Interviewer: The binder covers a patch of holo-[acyl-carrier-protein] synthase from Spirochaetia made of helical stretches and their adjoining loops, where hydrophobic side chains lie among charged ones.

The target sequence is: MILGLGTDIVENKRIARIFKRHGRHFLERIFTEEEIEYCLSHQDPVPYLAARFAVKEAAVKALNIRERIGLLYRDIEVAGRVYGKKKLRLNGRAGDIAENLGVKHHHLSLTHSDDLSVAVVIFES

The starting binder, a nanobody of 115 residues, is: QLQLVESGGGLVQAGGSMRLSCAASRNTDLWLVGWHRQAPGKQRELVAKIVWMAPYNADSVKGRFTISRDNTKNTVYLQMNSLKVEDTAVYYCAAGNSPSRYDYWGQGTQVTVSS

Structure prediction before any mutation:
Amino acid sequence: MILGLGTDIVENKRIARIFKRHGRHFLERIFTEEEIEYCLSHQDPVPYLAARFAVKEAAVKALNIRERIGLLYRDIEVAGRVYGKKKLRLNGRAGDIAENLGVKHHHLSLTHSDDLSVAVVIFES
Amino acid sequence: QLQLVESGGGLVQAGGSMRLSCAASRNTDLWLVGWHRQAPGKQRELVAKIVWMAPYNADSVKGRFTISRDNTKNTVYLQMNSLKVEDTAVYYCAAGNSPSRYDYWGQGTQVTVSS
Repeated sequence: MILGLGTDIVENKRIARIFKRHGRHFLERIFTEEEIEYCLSHQDPVPYLAARFAVKEAAVKALNIRERIGLLYRDIEVAGRVYGKKKLRLNGRAGDIAENLGVKHHHLSLTHSDDLSVAVVIFES
Repeated sequence: QLQLVESGGGLVQAGGSMRLSCAASRNTDLWLVGWHRQAPGKQRELVAKIVWMAPYNADSVKGRFTISRDNTKNTVYLQMNSLKVEDTAVYYCAAGNSPSRYDYWGQGTQVTVSS
């Protein structure tokens, strides 16, 4: 049974501007070390950062989180460093909410163009 | 026009250490600084970079090399430890005004690691 569905679209240039303005502080607040390393391994890290940001937003929508107090975007992690399916890993408050909803399966799709990044997240029982 | 000048290269024995420096001709707020290397008969490859203030090291040098930047001196460094013969190459300093594109390149400095 589908417990939640979320989608998000992110403008790559917006992520670049935020990253330039806040630098390391932005990256550390939003992304895990593993996510940062993966994105920076690419020649152009911006679309990869934007796609992961879109995943985090899509996951928040799919969990129907209305109050964001204590929610850390780092706790919604895109895992997977090789060709193949990306995995969603939930920790902290996001993990607790998913557990309480009875989430047993995560589905994730993400893509980007030069300009935009898009993510879809589905949670199932 | 930004100029990059590498220094610190030379001959070193395997297991040794060496620090490369890259001096920029003026103070600039650059998105991207990095070190690349090219061994004979091979393509140029990324060694390490800093994007804004986030460092990244290629897998082949992770744990052995450290990139750093001193903005007060307009200088980028590459600390190379536990050197291997495979690290022998010409090392190039590079910098750019975007997170993905190197607009400026140095002429390179030779690093030779002997067994």

How do the two meet?

Designer: Mostly through CDR2. Numbering sequentially along each chain, with no antibody scheme, the binder's V51 and W52 lie against target F19, its Y56 rests on target E37, L40 and S41, and its K49 hydrogen-bonds to the target backbone. In CDR3, P99 and S100 meet target V46 and D44. W31 of CDR1 touches target K20, and framework K62 forms a salt bridge with target E37. These structures and every verdict on binding are computed predictions, not measurements.

Interviewer: Is binding impaired by W52Y in the binder?

Designer: Not at all; it is predicted to be greatly enhanced, and this variant becomes the current lead. Tyrosine lies against target F19 and K20 just as tryptophan does, while binder V51 loses its contact with target L40. The smaller ring may fit this helical surface more comfortably, but the contacts alone don't explain so large a gain.

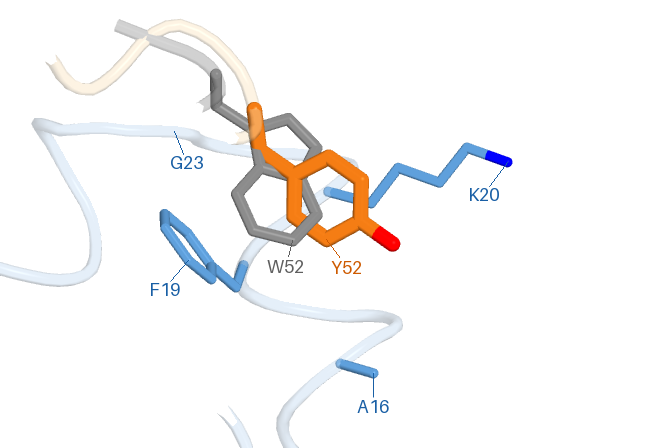
W52Y beside target A16, F19, K20 and G23, with the old side chain gray, the new one orange and target residues blue. Each close-up shows one of several predicted models, with close polar atoms joined by dashes; the text goes by what most predictions agree on, which may be fewer bonds.

Interviewer: Can the A54T variant out-bind the current lead?

Designer: No, its predicted binding falls short. Alanine at this CDR2 position sits against target F19 and R24. Threonine keeps both, reaches target L27 and hydrogen-bonds to the backbone of R24. Accommodating a branched, polar side chain may cost more than those additions return.

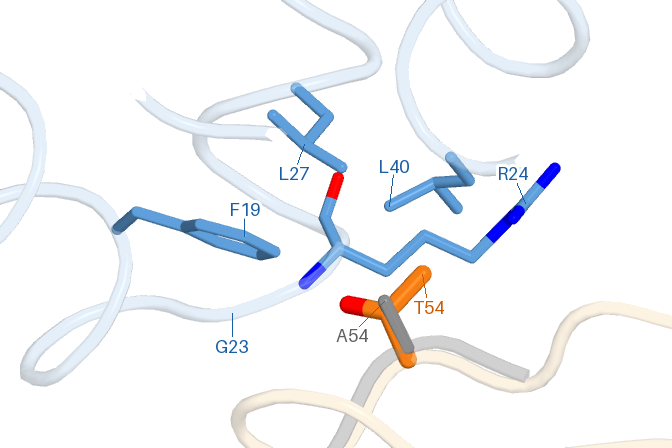
A54T with target F19, R24, L27 and L40.

Interviewer: Does K49I bring about stronger binding than that of the current lead?

Designer: No, modelled binding weakens sharply. The lysine donates hydrogen bonds to the backbone of target L40 and H42, where a helix gives way to a loop. Isoleucine's side chain cannot do that, and the variant has no reliable placement on the target.

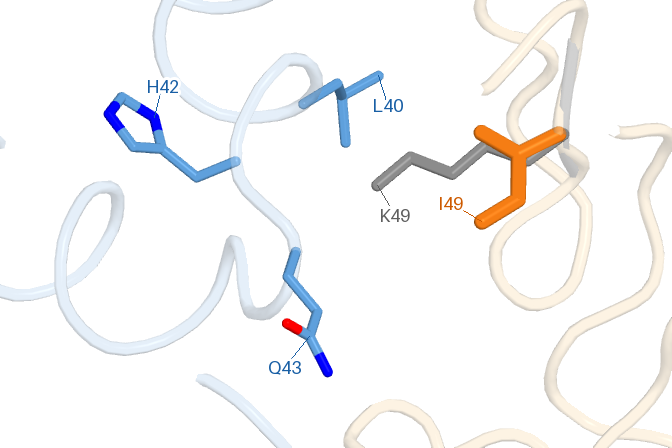
K49I overlaid on the earlier design's pose, near target L40, H42 and Q43.

Interviewer: Is binding preserved, improved or reduced following S100G?

Designer: Improved, in the prediction, so S100G joins W52Y in the current lead. This CDR3 residue keeps its backbone hydrogen bond to target Q43 and gives up the serine's contact with target D44. Perhaps the loop settles more easily without a polar side chain pressed against that aspartate.

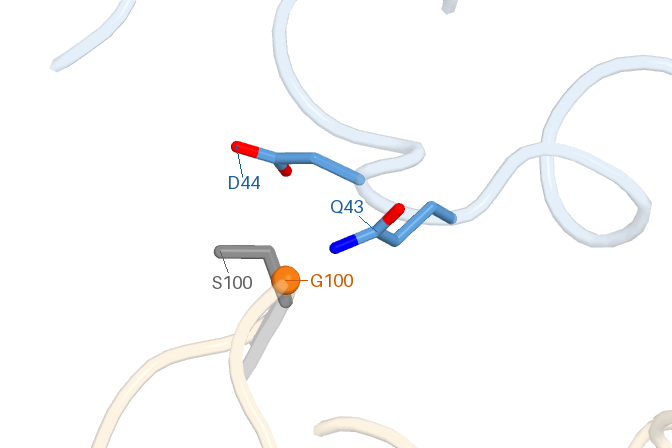
S100G beside target Q43 and D44.

Interviewer: Does P99L, next door, impair binding?

Designer: Yes, predicted binding is badly impaired. Proline rests on target V46, and leucine keeps that contact while adding target D44. My inference is that proline's ring holds CDR3 in a useful shape, and that a greasy side chain against an aspartate is poor compensation for losing it.

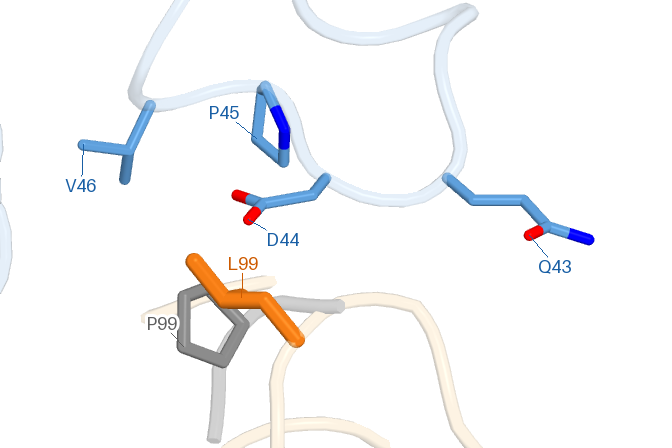
P99L with target Q43, D44, P45 and V46.

Interviewer: Can P99H out-bind the current lead?

Designer: No, it is computed to fall far short. Histidine loses the proline's hydrophobic contact with target V46 and only grazes D44. Binder Y56 picks up target E37 elsewhere, but that apparently cannot offset the change in CDR3.

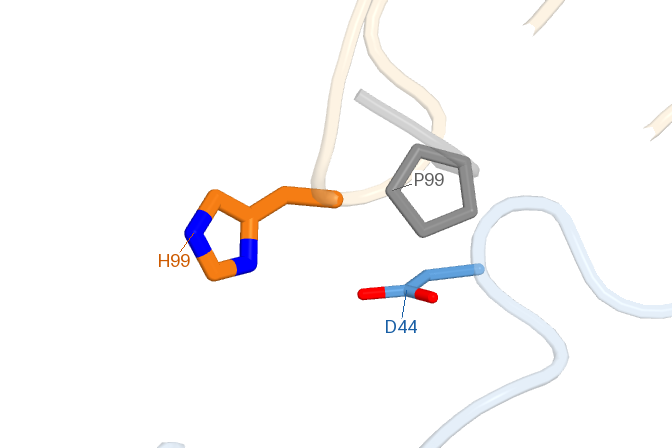
P99H near target D44, with the old binder overlaid on the new pose.

Interviewer: Does G100P bring about stronger binding?

Designer: No; predicted binding roughly matches the current lead, which keeps its glycine. Proline trades the backbone hydrogen bond to target Q43 for packing against Q43 and D44, and binder P99 comes off target V46. The gains and losses may cancel, which suggests that this hydrogen bond is replaceable.

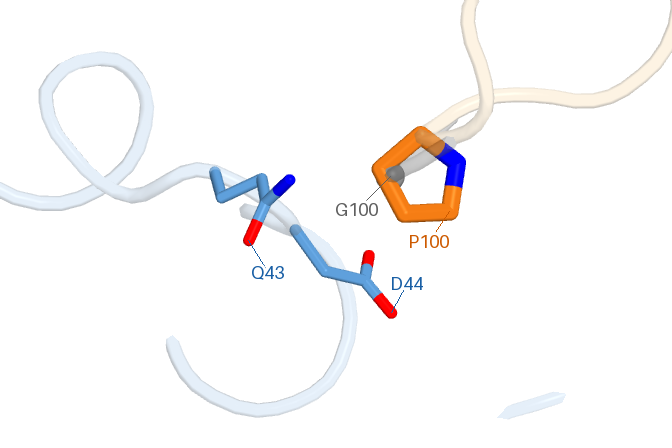
G100P beside target Q43 and D44.

Interviewer: Following P99I, is binding preserved, improved or reduced?

Designer: Greatly reduced, according to the model. Isoleucine spreads over target D44, P45 and V46, where proline touches only V46. With leucine, histidine and isoleucine all faring poorly, proline's compact shape and constrained backbone seem to matter more than the area covered.

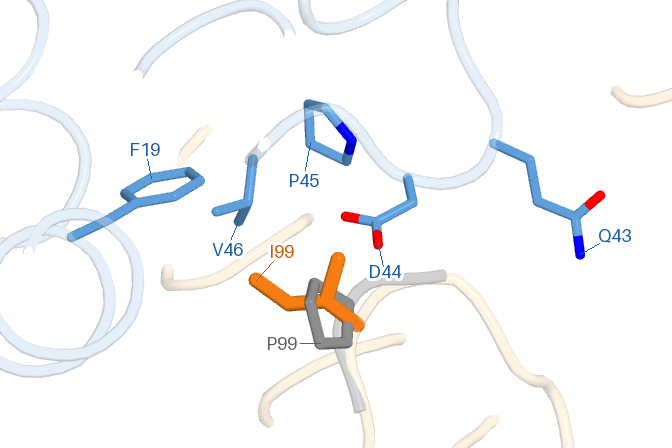
P99I with target F19, D44, P45 and V46.

Interviewer: Is binding impaired by A54E?

Designer: Yes, it is predicted to be. Glutamate retains alanine's contacts with target F19 and R24, adds L27 and L40, and forms a salt bridge with R24. That looks attractive, but it also brings a charge among hydrophobic residues. As with threonine, a larger polar group may be costly to bury here.

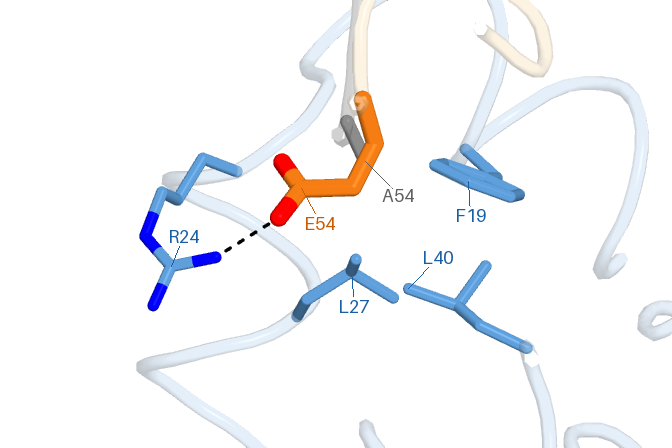
A54E among target F19, R24, L27 and L40.

Interviewer: Can the Y56F variant out-bind the current lead?

Designer: No, the two about tie in the prediction, and tyrosine stays. In the current lead, this CDR2 ring lies on target L40 and S41. Phenylalanine does the same and also touches target E37, so the hydroxyl appears to contribute little.

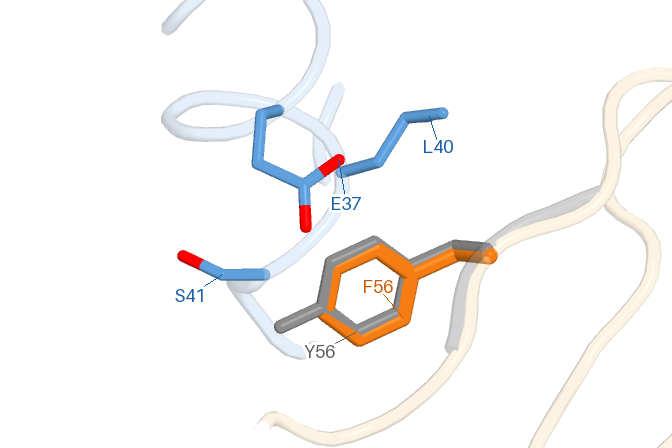
Y56F against target E37, L40 and S41.

Interviewer: Does G100K give stronger binding than the current lead?

Designer: No, expected binding is much weaker. Glycine makes its backbone hydrogen bond to target Q43, whereas the lysine variant finds no dependable pose. One might hope for a salt bridge with nearby target D44, but nothing here supports one, and the long, charged side chain may simply be hard to accommodate.

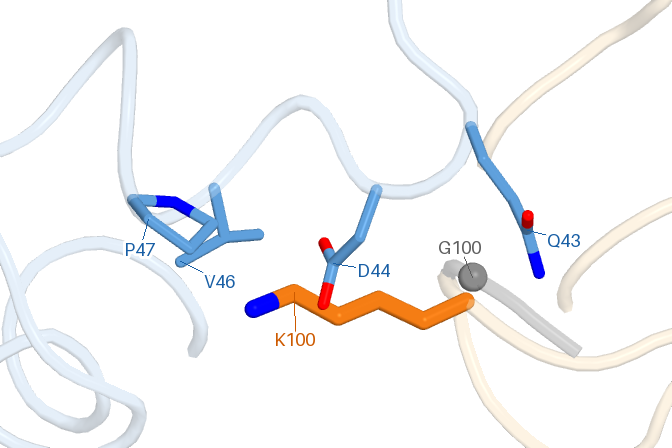
G100K overlaid on the earlier design's pose, near target Q43, D44, V46 and P47.

Interviewer: And after G100N, is binding preserved, improved or reduced?

Designer: Reduced, by a wide predicted margin. Asparagine keeps the backbone hydrogen bond to target Q43, and both touches and hydrogen-bonds to target D44, so the contacts don't account for the drop. Still, serine, lysine and asparagine all trail glycine while proline keeps pace, which hints that polar side chains are unwelcome here.

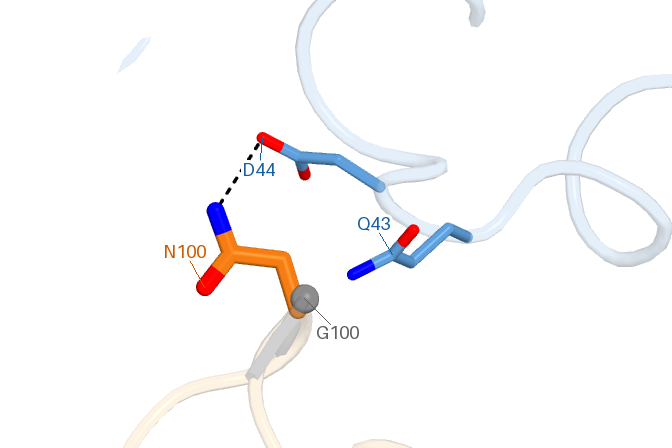
G100N beside target Q43 and D44.

Interviewer: Does Y56Q impair binding?

Designer: Yes, severely, in the model. The tyrosine ring covers target L40 and S41, and with glutamine the binder can no longer be placed with confidence. A flexible amide probably cannot stand in for a broad, flat surface against the leucine.

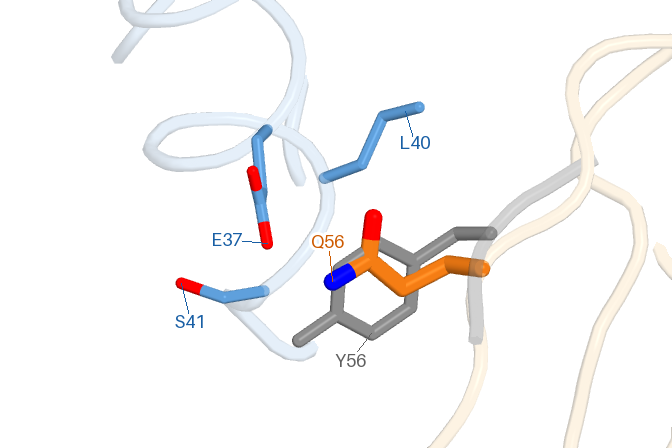
Y56Q with target E37, L40 and S41.

Interviewer: Can Y56K out-bind the current lead?

Designer: No, predicted binding falls well short. Lysine could in principle pair with target E37, but no trustworthy pose emerges to show it. The edit removes the ring that lies on target L40 and S41, which is the likely cause of this large loss.

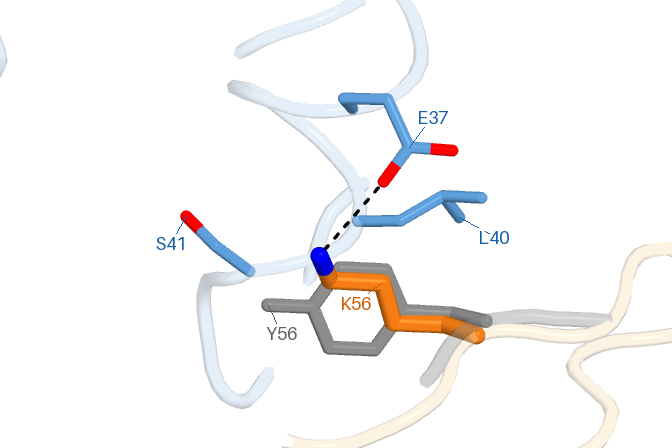
Y56K with target E37, L40 and S41.

Interviewer: Does stronger binding result from K49Y?

Designer: No, computed binding weakens greatly, and the arrangement of the complex becomes uncertain. Tyrosine can donate a hydrogen bond, but its rigid, neutral ring presumably cannot meet the backbone of target L40 and H42 as lysine's flexible, charged tip does.

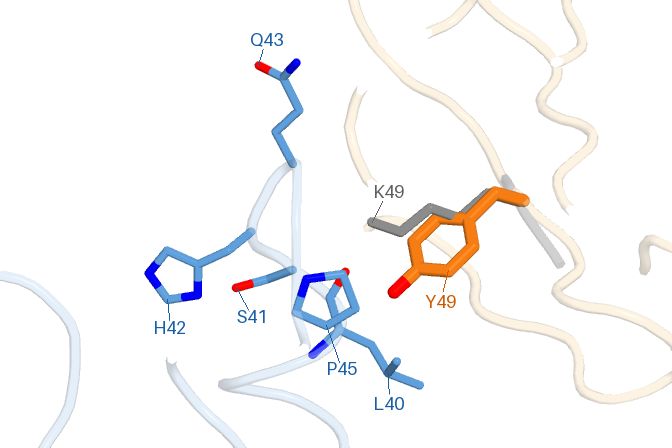
K49Y overlaid on the earlier design's pose, near target L40, S41, H42, Q43 and P45.

Interviewer: Is binding preserved, improved or reduced following Y52D?

Designer: Heavily reduced, by prediction. In the current lead, the tyrosine lies across target A16, F19 and K20, while the aspartate variant has no convincing placement. Its charge might complement K20, but it is too short and polar to offer the packing that tyrosine and tryptophan both provide.

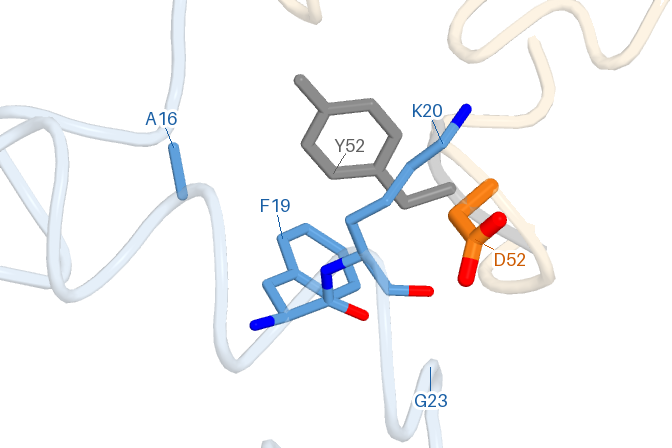
Y52D beside target A16, F19, K20 and G23.

Interviewer: Is binding impaired by Y56T?

Designer: Yes, the predicted loss is large, and the pose is again unresolved. Threonine has a hydroxyl but probably lacks the reach to cover target L40 and S41. Of the replacements here, only phenylalanine holds up, which points to the aromatic ring as the useful feature.

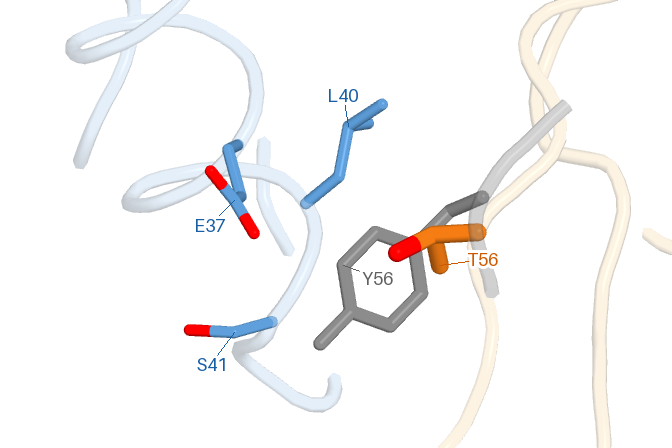
Y56T with target E37, L40 and S41.

Interviewer: Can the K49L variant out-bind the current lead?

Designer: No, it falls far short in the model, with no secure pose. Leucine can mimic part of lysine's hydrocarbon stem, but lacks the amine that bonds to the backbone of target L40 and H42. Together with isoleucine and tyrosine, it suggests that the charged tip anchors the binder.

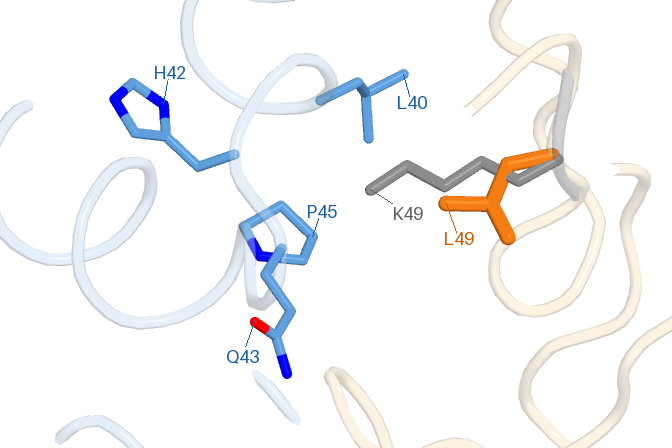
K49L overlaid on the earlier design's pose, near target L40, H42, Q43 and P45.

Interviewer: Does M53G bring about stronger binding than that of the current lead?

Designer: Yes, stronger binding is predicted, and the edit is kept. Methionine at this CDR2 position only brushes target G23 and R24, and glycine retains just a faint contact with R24. Those contacts explain little. Glycine may let the loop turn more easily between binder Y52 and A54, while shedding a side chain that does little work.

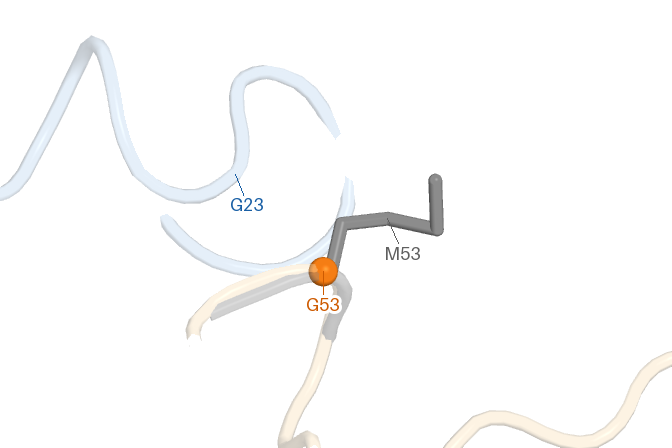
M53G near target G23.

Interviewer: Which design ranks highest overall?

Designer: The W52Y/M53G/S100G variant, which is predicted to bind far better than the start and has a confidently modelled interface.

Its sequence is: QLQLVESGGGLVQAGGSMRLSCAASRNTDLWLVGWHRQAPGKQRELVAKIVYGAPYNADSVKGRFTISRDNTKNTVYLQMNSLKVEDTAVYYCAAGNSPGRYDYWGQGTQVTVSS

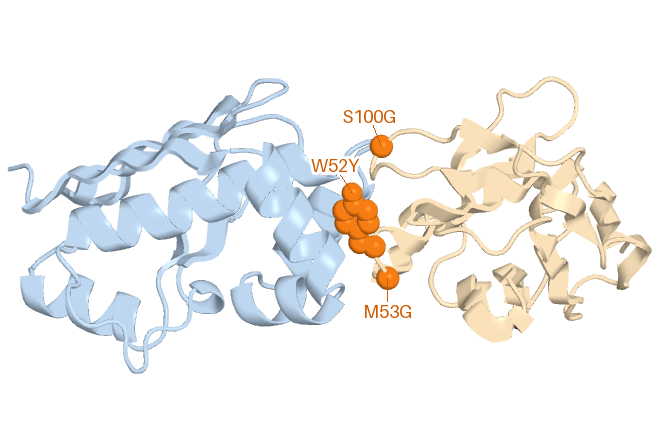
The whole final complex, with the target pale blue, the binder pale orange and the W52Y/M53G/S100G positions as orange spheres.

Interviewer: So what does this target want from a binder?

Designer: The predictions favor a CDR2 with lysine at 49 to bond to the backbone of target L40 and H42, tyrosine at 52 against target F19 and K20, and an aromatic ring at 56, tyrosine or phenylalanine, over target L40 and S41. In CDR3, they favor proline at 99 against target V46. Binder W31, V51 and K62 also meet target K20, F19 and E37 respectively, though no variant tests their importance.

Around those anchors, the predictions prefer compact binder residues: glycine at 53, alanine at 54, and glycine or proline at 100. They argue against removing the rings at 52 and 56, replacing K49 or P99, and placing polar side chains at 54 or 100. Several such edits add contacts, even a hydrogen bond or a salt bridge, and still lower predicted binding, so on this surface an extra contact is not enough reason to choose a larger side chain.